# Side-chain changes in a minibinder against a Mop domain-containing protein

The site on this Mop domain-containing protein poses a mixed chemical problem. A strand offers backbone hydrogen bonds, which require a partner in the right register, while the side chains on that strand and a neighboring helix mingle hydrophobic surface with charges of both signs. Here a 66-residue minibinder has to accommodate all of these at once. All structures and binding effects below come from computation, not from measurement.

Target sequence: MAAHKASRRTVCKIWLEHEGRPLLGRGGADILEAIENEGSISGASKKLGMSYRYVWNYLERMRRILGRPVVRAFKGGKKGGGAELTELGKNLLREYRRMEAYVVGLLGDEEYWEAVGLRISARNTLKGIVKEVEKGEITAKVKVEVEAPTLVTALISREAVEELDIKVGDQVKAVIKATEVMIAKDDQ

Starting binder: EDIRIFIEIPFFLNVPEPVTVNGITLPGGKNTVIFTLETPEKDPDFEAKVKALVDEVKSFKEALDQ

A model of the two together, with the target as the first chain:
Amino acid sequence: MAAHKASRRTVCKIWLEHEGRPLLGRGGADILEAIENEGSISGASKKLGMSYRYVWNYLERMRRILGRPVVRAFKGGKKGGGAELTELGKNLLREYRRMEAYVVGLLGDEEYWEAVGLRISARNTLKGIVKEVEKGEITAKVKVEVEAPTLVTALISREAVEELDIKVGDQVKAVIKATEVMIAKDDQ
Amino acid sequence: EDIRIFIEIPFFLNVPEPVTVNGITLPGGKNTVIFTLETPEKDPDFEAKVKALVDEVKSFKEALDQ
């Protein structure tokens, strides 16, 4: 029984359906969030590394399923037009993220939850875009451009904190071995 | 209810020999046990149902460790 722990992993998939049709999963939530942050569909697609057409088609599918838009375009302002979430879009994003946070929080500190694409063992999830893939015979180097700023949590000994005299506001480096960096994609 | 929430927690494991855990018989080798919840978006019991789902997964893990 104890030997079986090393071969175990779990995954959490959360999605919403409307009238039996898949409406919104993690990818859709990421799209809505990026639009809210960037103020345009084009900006969101660039930030997420997705084509403009893919993002637009995703939003159009949601509109068809719901019968109402989740994003609206607007004109005017100093920079011309843009896009923002409708109240429906904002509510869907908020509810999805709340549910996601609640589930992840309950799965929390279980060390063997980390195996499978939940962010529990990878509390240090660094969202970014793959910029390079360099394949060798046995290994591959993957370079990811990480969005900043990102909060990184280190669990180190009290002695280390005392020896280095770590205080809030100190300039430090978070050091992670390349072999300890894992790559996860949303649909896993 | 117009919108329904789906949560799936697939638990992937590899057991060297057949074993029964919490009434679930696992043949030897690679197995997948999927724990699911489907509930309306506005379910007043949502948090309790999610906790029960997670507790079921944890119970399975504890039983497997024994």

The binder's first strand pairs with the target through the backbones of binder R4, F6, E8, P10, F12 and N14. Binder I3, I5 and I7 lie against a patch formed by target I14, L16 and M99, and the binder's helix sets F46, V50 and V54 along target M99, Y102, V103, L106 and L107. Each mutant is made from, and compared with, the best design so far, called the parent.

## V to I at position 54

Changing V to I at position 54 leaves predicted binding about the same. Both side chains reach from the binder's helix to target L106 and L107. The extra carbon seems to fit without finding a new partner, and the parent keeps V54.

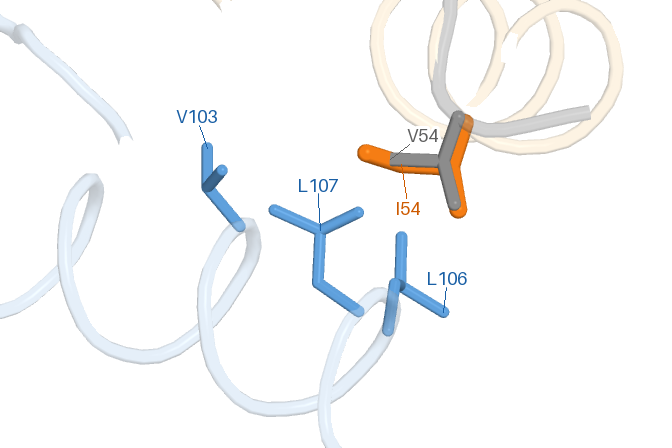
V to I at binder position 54, with the old side chain in gray, the new one in orange, and target V103, L106 and L107 in blue. Dashes in these pictures mark polar contacts in a single prediction; the discussion ignores those that don't recur across predictions.

## I to R at position 5

The mutant with I to R at position 5 comes out roughly level in the prediction. Arginine's long stem preserves this strand position's contact with target L16 and M99. Its charged tip forms a salt bridge with target E95 but also approaches target R98, so attraction and repulsion may cancel. The parent stays.

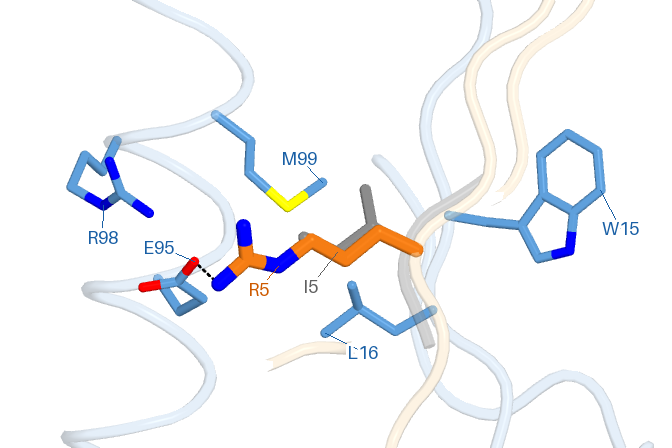
I to R at position 5, with the old binder overlaid on the new pose near target L16, E95, R98 and M99.

## I to Q at position 5

I to Q at position 5 is computed to be essentially neutral. Glutamine still lies against target L16 and M99, and binder I7 picks up target V103. The position apparently tolerates a polar tip on a side chain that can maintain the packing. The mutation is not kept.

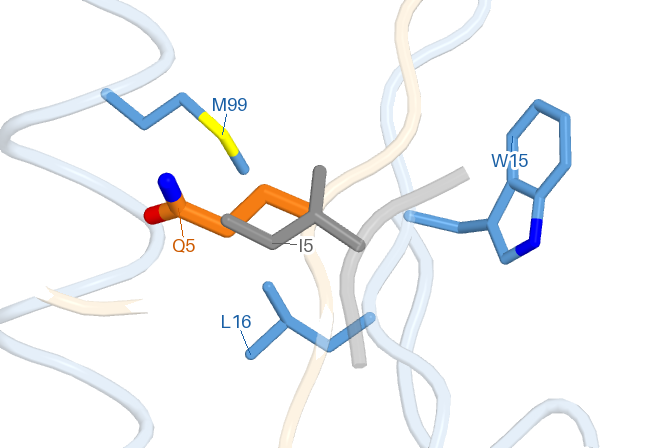
I to Q at position 5, beside target W15, L16 and M99.

## F to S at position 11

F to S at position 11 brings a large predicted loss. In the parent, this strand residue rests its ring on target R8 and T10, whereas the mutant cannot be placed reliably on the target. Small, polar serine probably fails to cover the surface that the ring does. F11 stays.

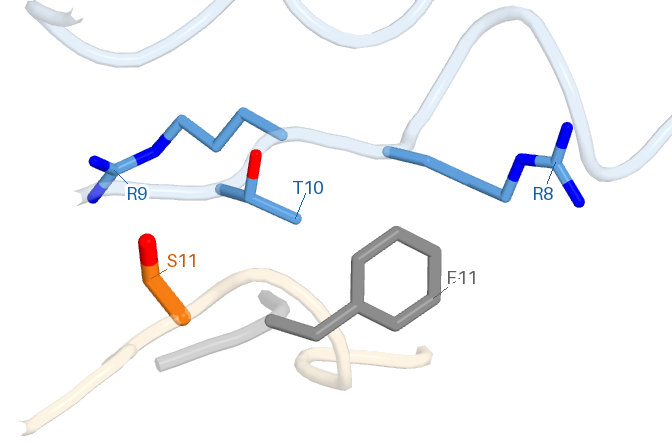
F to S at position 11, with the mutant overlaid on the parent's pose beside target R8, R9 and T10.

## V to A at position 19 and L to P at position 64

Combining V to A at position 19 with L to P at position 64 gives a mutant expected to be a weaker binder. In the parent, V19 sits in the second strand without lasting target contact, and helical L64 touches target R8. The mutant has no dependable bound structure. Proline may disrupt the helix, or alanine may loosen the fold, but their effects cannot be separated. Neither is kept.

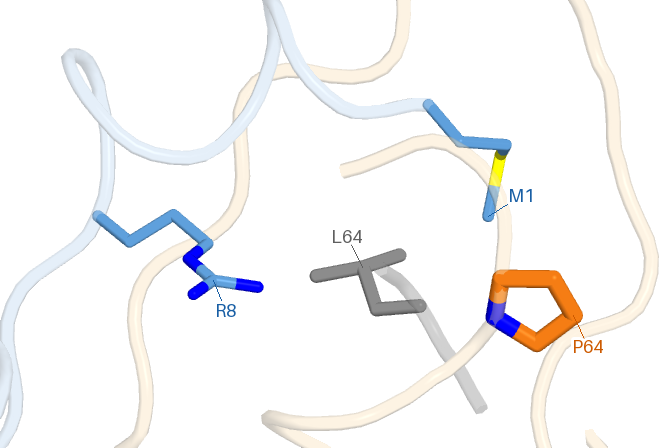
L to P at position 64, with the mutant overlaid on the parent's pose near target M1 and R8.

## E to D at position 1 and L to V at position 13

Together, E to D at position 1 and L to V at position 13 come out ahead in the prediction. Neither acid at the binder's N-terminus holds a stable target contact. On the strand, L13 only grazes target S7 and R8, and V13 has no consistent partner.

Elsewhere, binder I9 gains target L107, while binder F11 loses target T10 and binder L64 loses target R8. Valine's preference for strands could help, but the contacts offer no clear explanation, and neither mutation can take the credit alone. Both pass into the new parent.

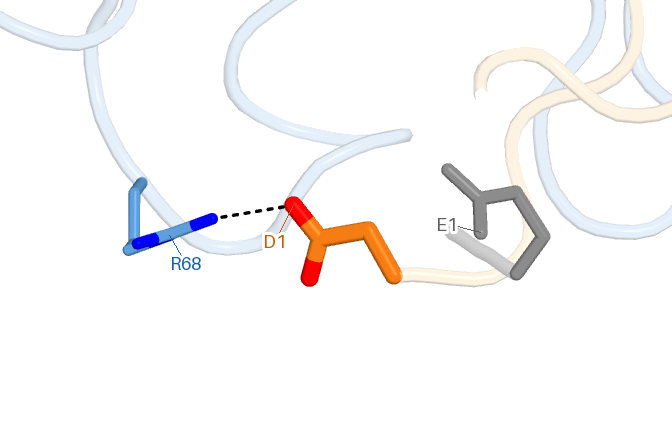
E to D at position 1, with the old binder overlaid on the new pose and target R68 drawn.

## I to V at position 5

Shortening I to V at position 5 yields a predicted gain. Valine touches the same target residues, L16 and M99, but the binder shifts, bringing its loop residue E41 close to the like charge of target E95. A smaller side chain may let the strand settle better, although the contacts themselves do not explain the gain. This mutant becomes the parent.

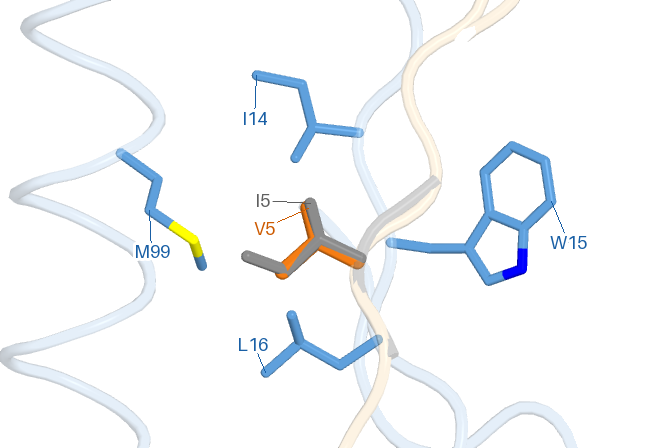
I to V at position 5, with the old binder overlaid on the new pose beside target I14, W15, L16 and M99.

## I to R at position 3

With I to R at position 3, the mutant is far less likely to bind, by the model. Isoleucine, at the start of the binder's strand, rests on target L16. Arginine instead meets target H18 and L92 as the binder moves. Trading a compact hydrocarbon for a long, charged chain plausibly spoils the fit around that leucine. The parent retains I3.

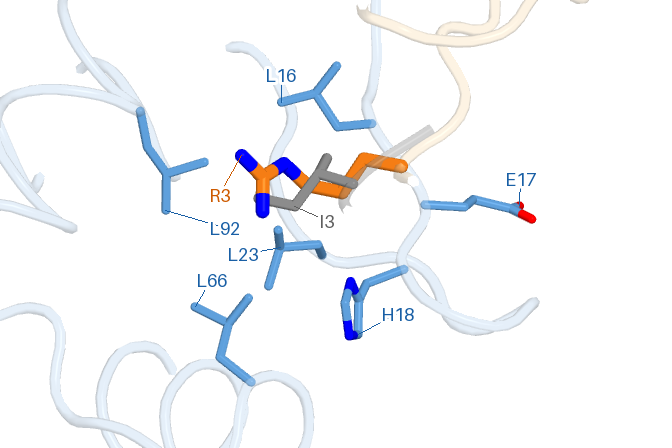
I to R at position 3, among target L16, H18, L23 and L92.

## R to F at position 4 and E to Y at position 8

The pairing of R to F at position 4 with E to Y at position 8 is computed to be strongly unfavorable. These strand positions keep their backbone hydrogen bonds to target E17 and K13, respectively, and position 8 still touches target W15. The shifted binder even recovers contacts absent from the parent: backbone bonds to target R9 and V11, and a salt bridge to target R8.

The contacts therefore do not account for the loss. Replacing charges with aromatic rings may be costly on this face of the strand, but neither mutation is tested alone. Both are dropped.

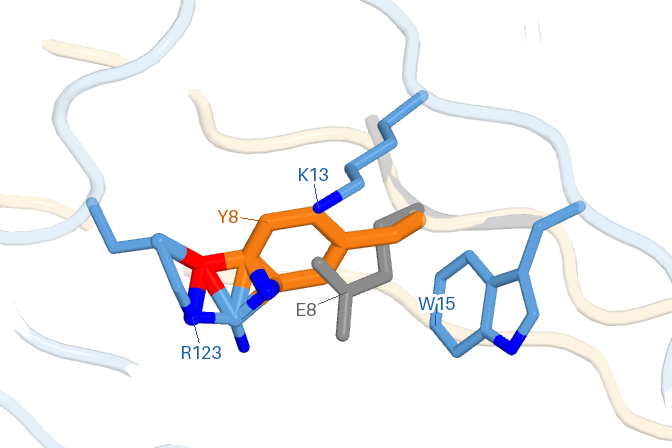
E to Y at position 8, with the old binder overlaid on the new pose near target K13, W15 and R123.

## E to L at position 47

E to L at position 47 falls behind in the prediction. Either helix residue lies against target Y102 and makes a backbone hydrogen bond to it, though the binder's placement changes. These preserved contacts leave the result unexplained; an acid may simply suit the surroundings better than a hydrocarbon. E47 remains.

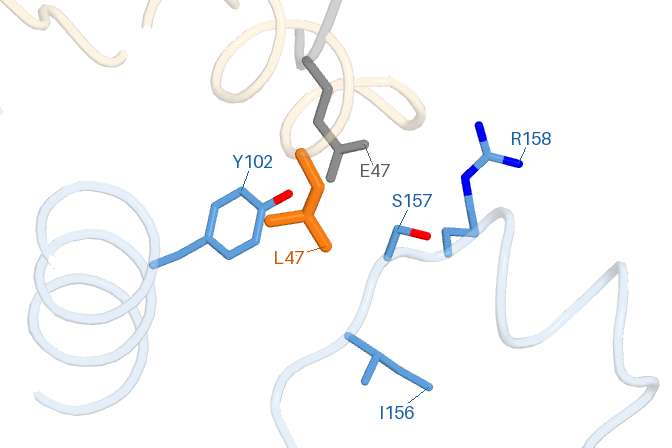
E to L at position 47, with target Y102, I156, S157 and R158.

## F to K at position 6

A predicted loss follows from F to K at position 6. Lysine keeps the backbone bond to target W15, touches target W15 and E17 as phenylalanine does, and adds a salt bridge to that glutamate. However, the binder shifts: its D2 and E38 approach the like charges of target E19 and E17, respectively, and its I9 leaves target L107. The new bridge probably cannot repay these costs and the removal of a ring beside tryptophan. The parent keeps F6.

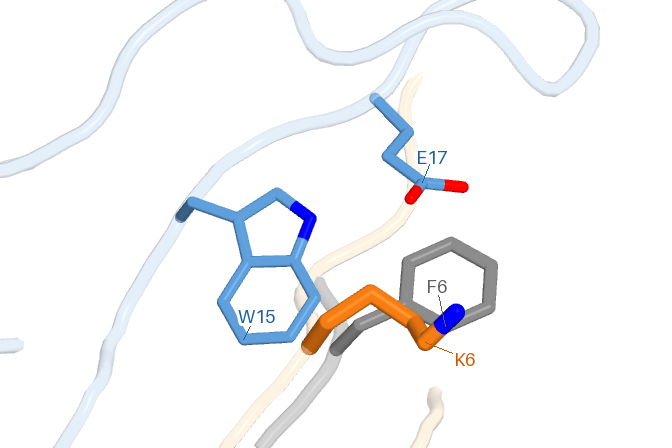
F to K at position 6, next to target W15 and E17.

## I to W at position 7

Enlarging I to W at position 7 makes little difference to predicted binding. Isoleucine touches target I14, while tryptophan also reaches from the strand to target C12, M99 and V103. The binder moves so that its F46 meets target R98 and Y102, and its E41 no longer crowds target E95. The cost of accommodating the large ring may offset the broader contact. The parent is unchanged.

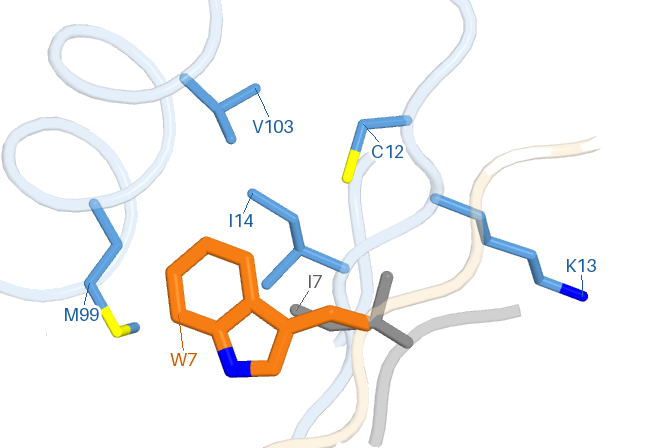
I to W at position 7, among target C12, I14, M99 and V103.

## I to V at position 3

The mutant carrying I to V at position 3 is expected to be a much weaker binder. Valine still touches target L16 and adds target H18, while the repositioned binder gains contacts from its F11 and F12 to target R8 and R9. None of this explains the loss. Since arginine also fares poorly here, isoleucine's particular size and shape may matter, beyond its hydrophobicity. I3 is retained.

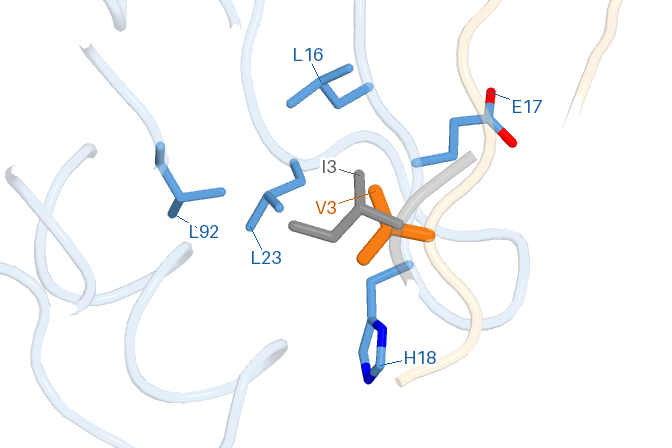
I to V at position 3, among target L16, H18, L23 and L92.

## E to F at position 41

E to F at position 41 is computed to be favorable. In the parent, this loop glutamate lies against target E95, acid beside acid. Phenylalanine keeps that contact without the charge and extends to target L16 and L92. As the binder adjusts, its K42 meets target E95 and its F46 meets target Y102, although binder E47 loses its backbone bond to that tyrosine.

The likely benefit combines relief of repulsion with burial of hydrophobic surface. F41 is carried into the new parent.

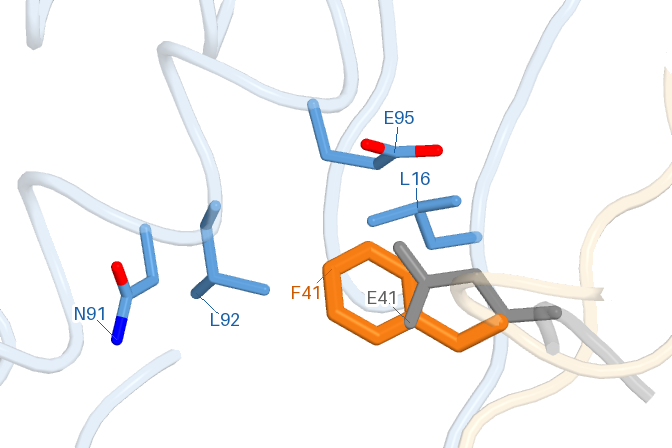
E to F at position 41, with target L16, N91, L92 and E95.

## P to E at position 10

By the model, P to E at position 10 makes the mutant more likely to bind. In the current parent, proline merely rests against target V11. Glutamate forms a backbone hydrogen bond with that valine and a salt bridge with target K13. Nearby, binder E8 also bridges to target K13, binder I9 reaches target C12, and binder F12 regains its backbone bond to target R9.

Unlike proline, glutamate has a backbone NH to donate, so it may regularize the strand pairing while supplying a complementary charge. This mutant becomes the parent.

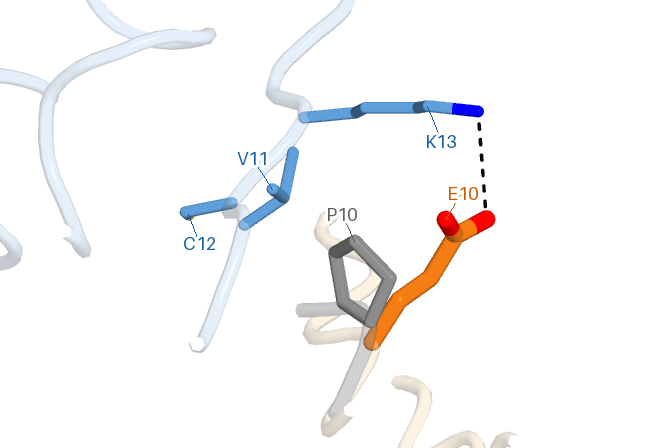
P to E at position 10, beside target V11, C12 and K13.

## F to Y at position 6

F to Y at position 6 produces no clear predicted change. Tyrosine preserves the backbone bond to target W15 and the ring's contact with target W15 and E17. Taken with the lysine mutant, this suggests that the ring is useful and the hydroxyl adds little. The parent stays.

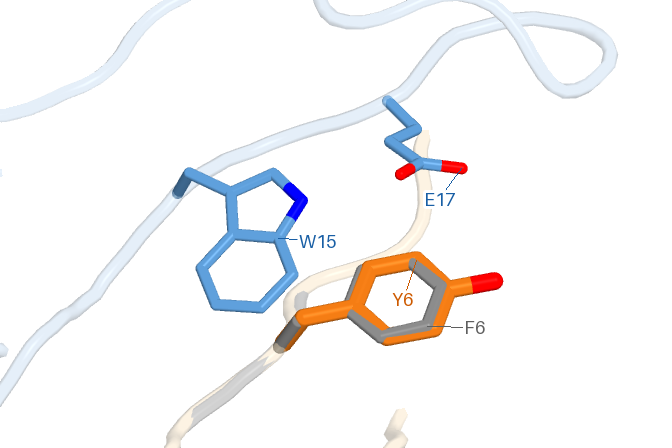
F to Y at position 6, next to target W15 and E17.

## The resulting design

The best design overall carries E to D at position 1, I to V at position 5, P to E at position 10, L to V at position 13 and E to F at position 41. It comes out far ahead of the start in the prediction, and its interface is modelled with confidence.

Final binder: DDIRVFIEIEFFVNVPEPVTVNGITLPGGKNTVIFTLETPFKDPDFEAKVKALVDEVKSFKEALDQ

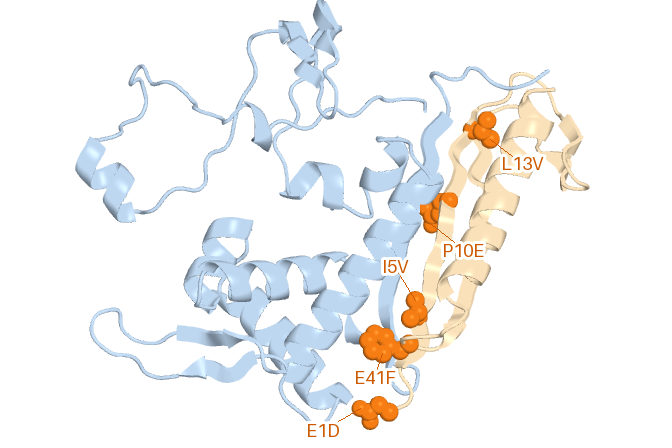
The whole final complex, with the target in pale blue, the binder in pale orange, and side chains that differ from the start as orange spheres.

## What this target wants from a binder

The predictions favor a strand whose backbone at positions 4, 6, 8, 10 and 12 pairs with target E17, W15, K13, V11 and R9. On one face, they favor an aromatic ring at binder position 6 beside target W15, and acids at 8 and 10 beside target K13. On the other, they favor isoleucine at 3, compact valine at 5 and phenylalanine at 11, with I7 and I9 covering further hydrophobic surface.

Beyond the strand, the favored binder places a hydrophobic ring at loop position 41 against target L16 and L92. Its F46, V50 and V54 cover the target helix from M99 to L107, and its E47 and D65 form salt bridges with target R98 and R8. Extra bulk at binder position 7 or 54 brings no predicted advantage.

The predictions argue against arginine or valine at binder position 3, lysine at 6, proline at 10, serine at 11, glutamate at 41 and leucine at 47. They also disfavor the combinations of F4 with Y8 and of A19 with P64.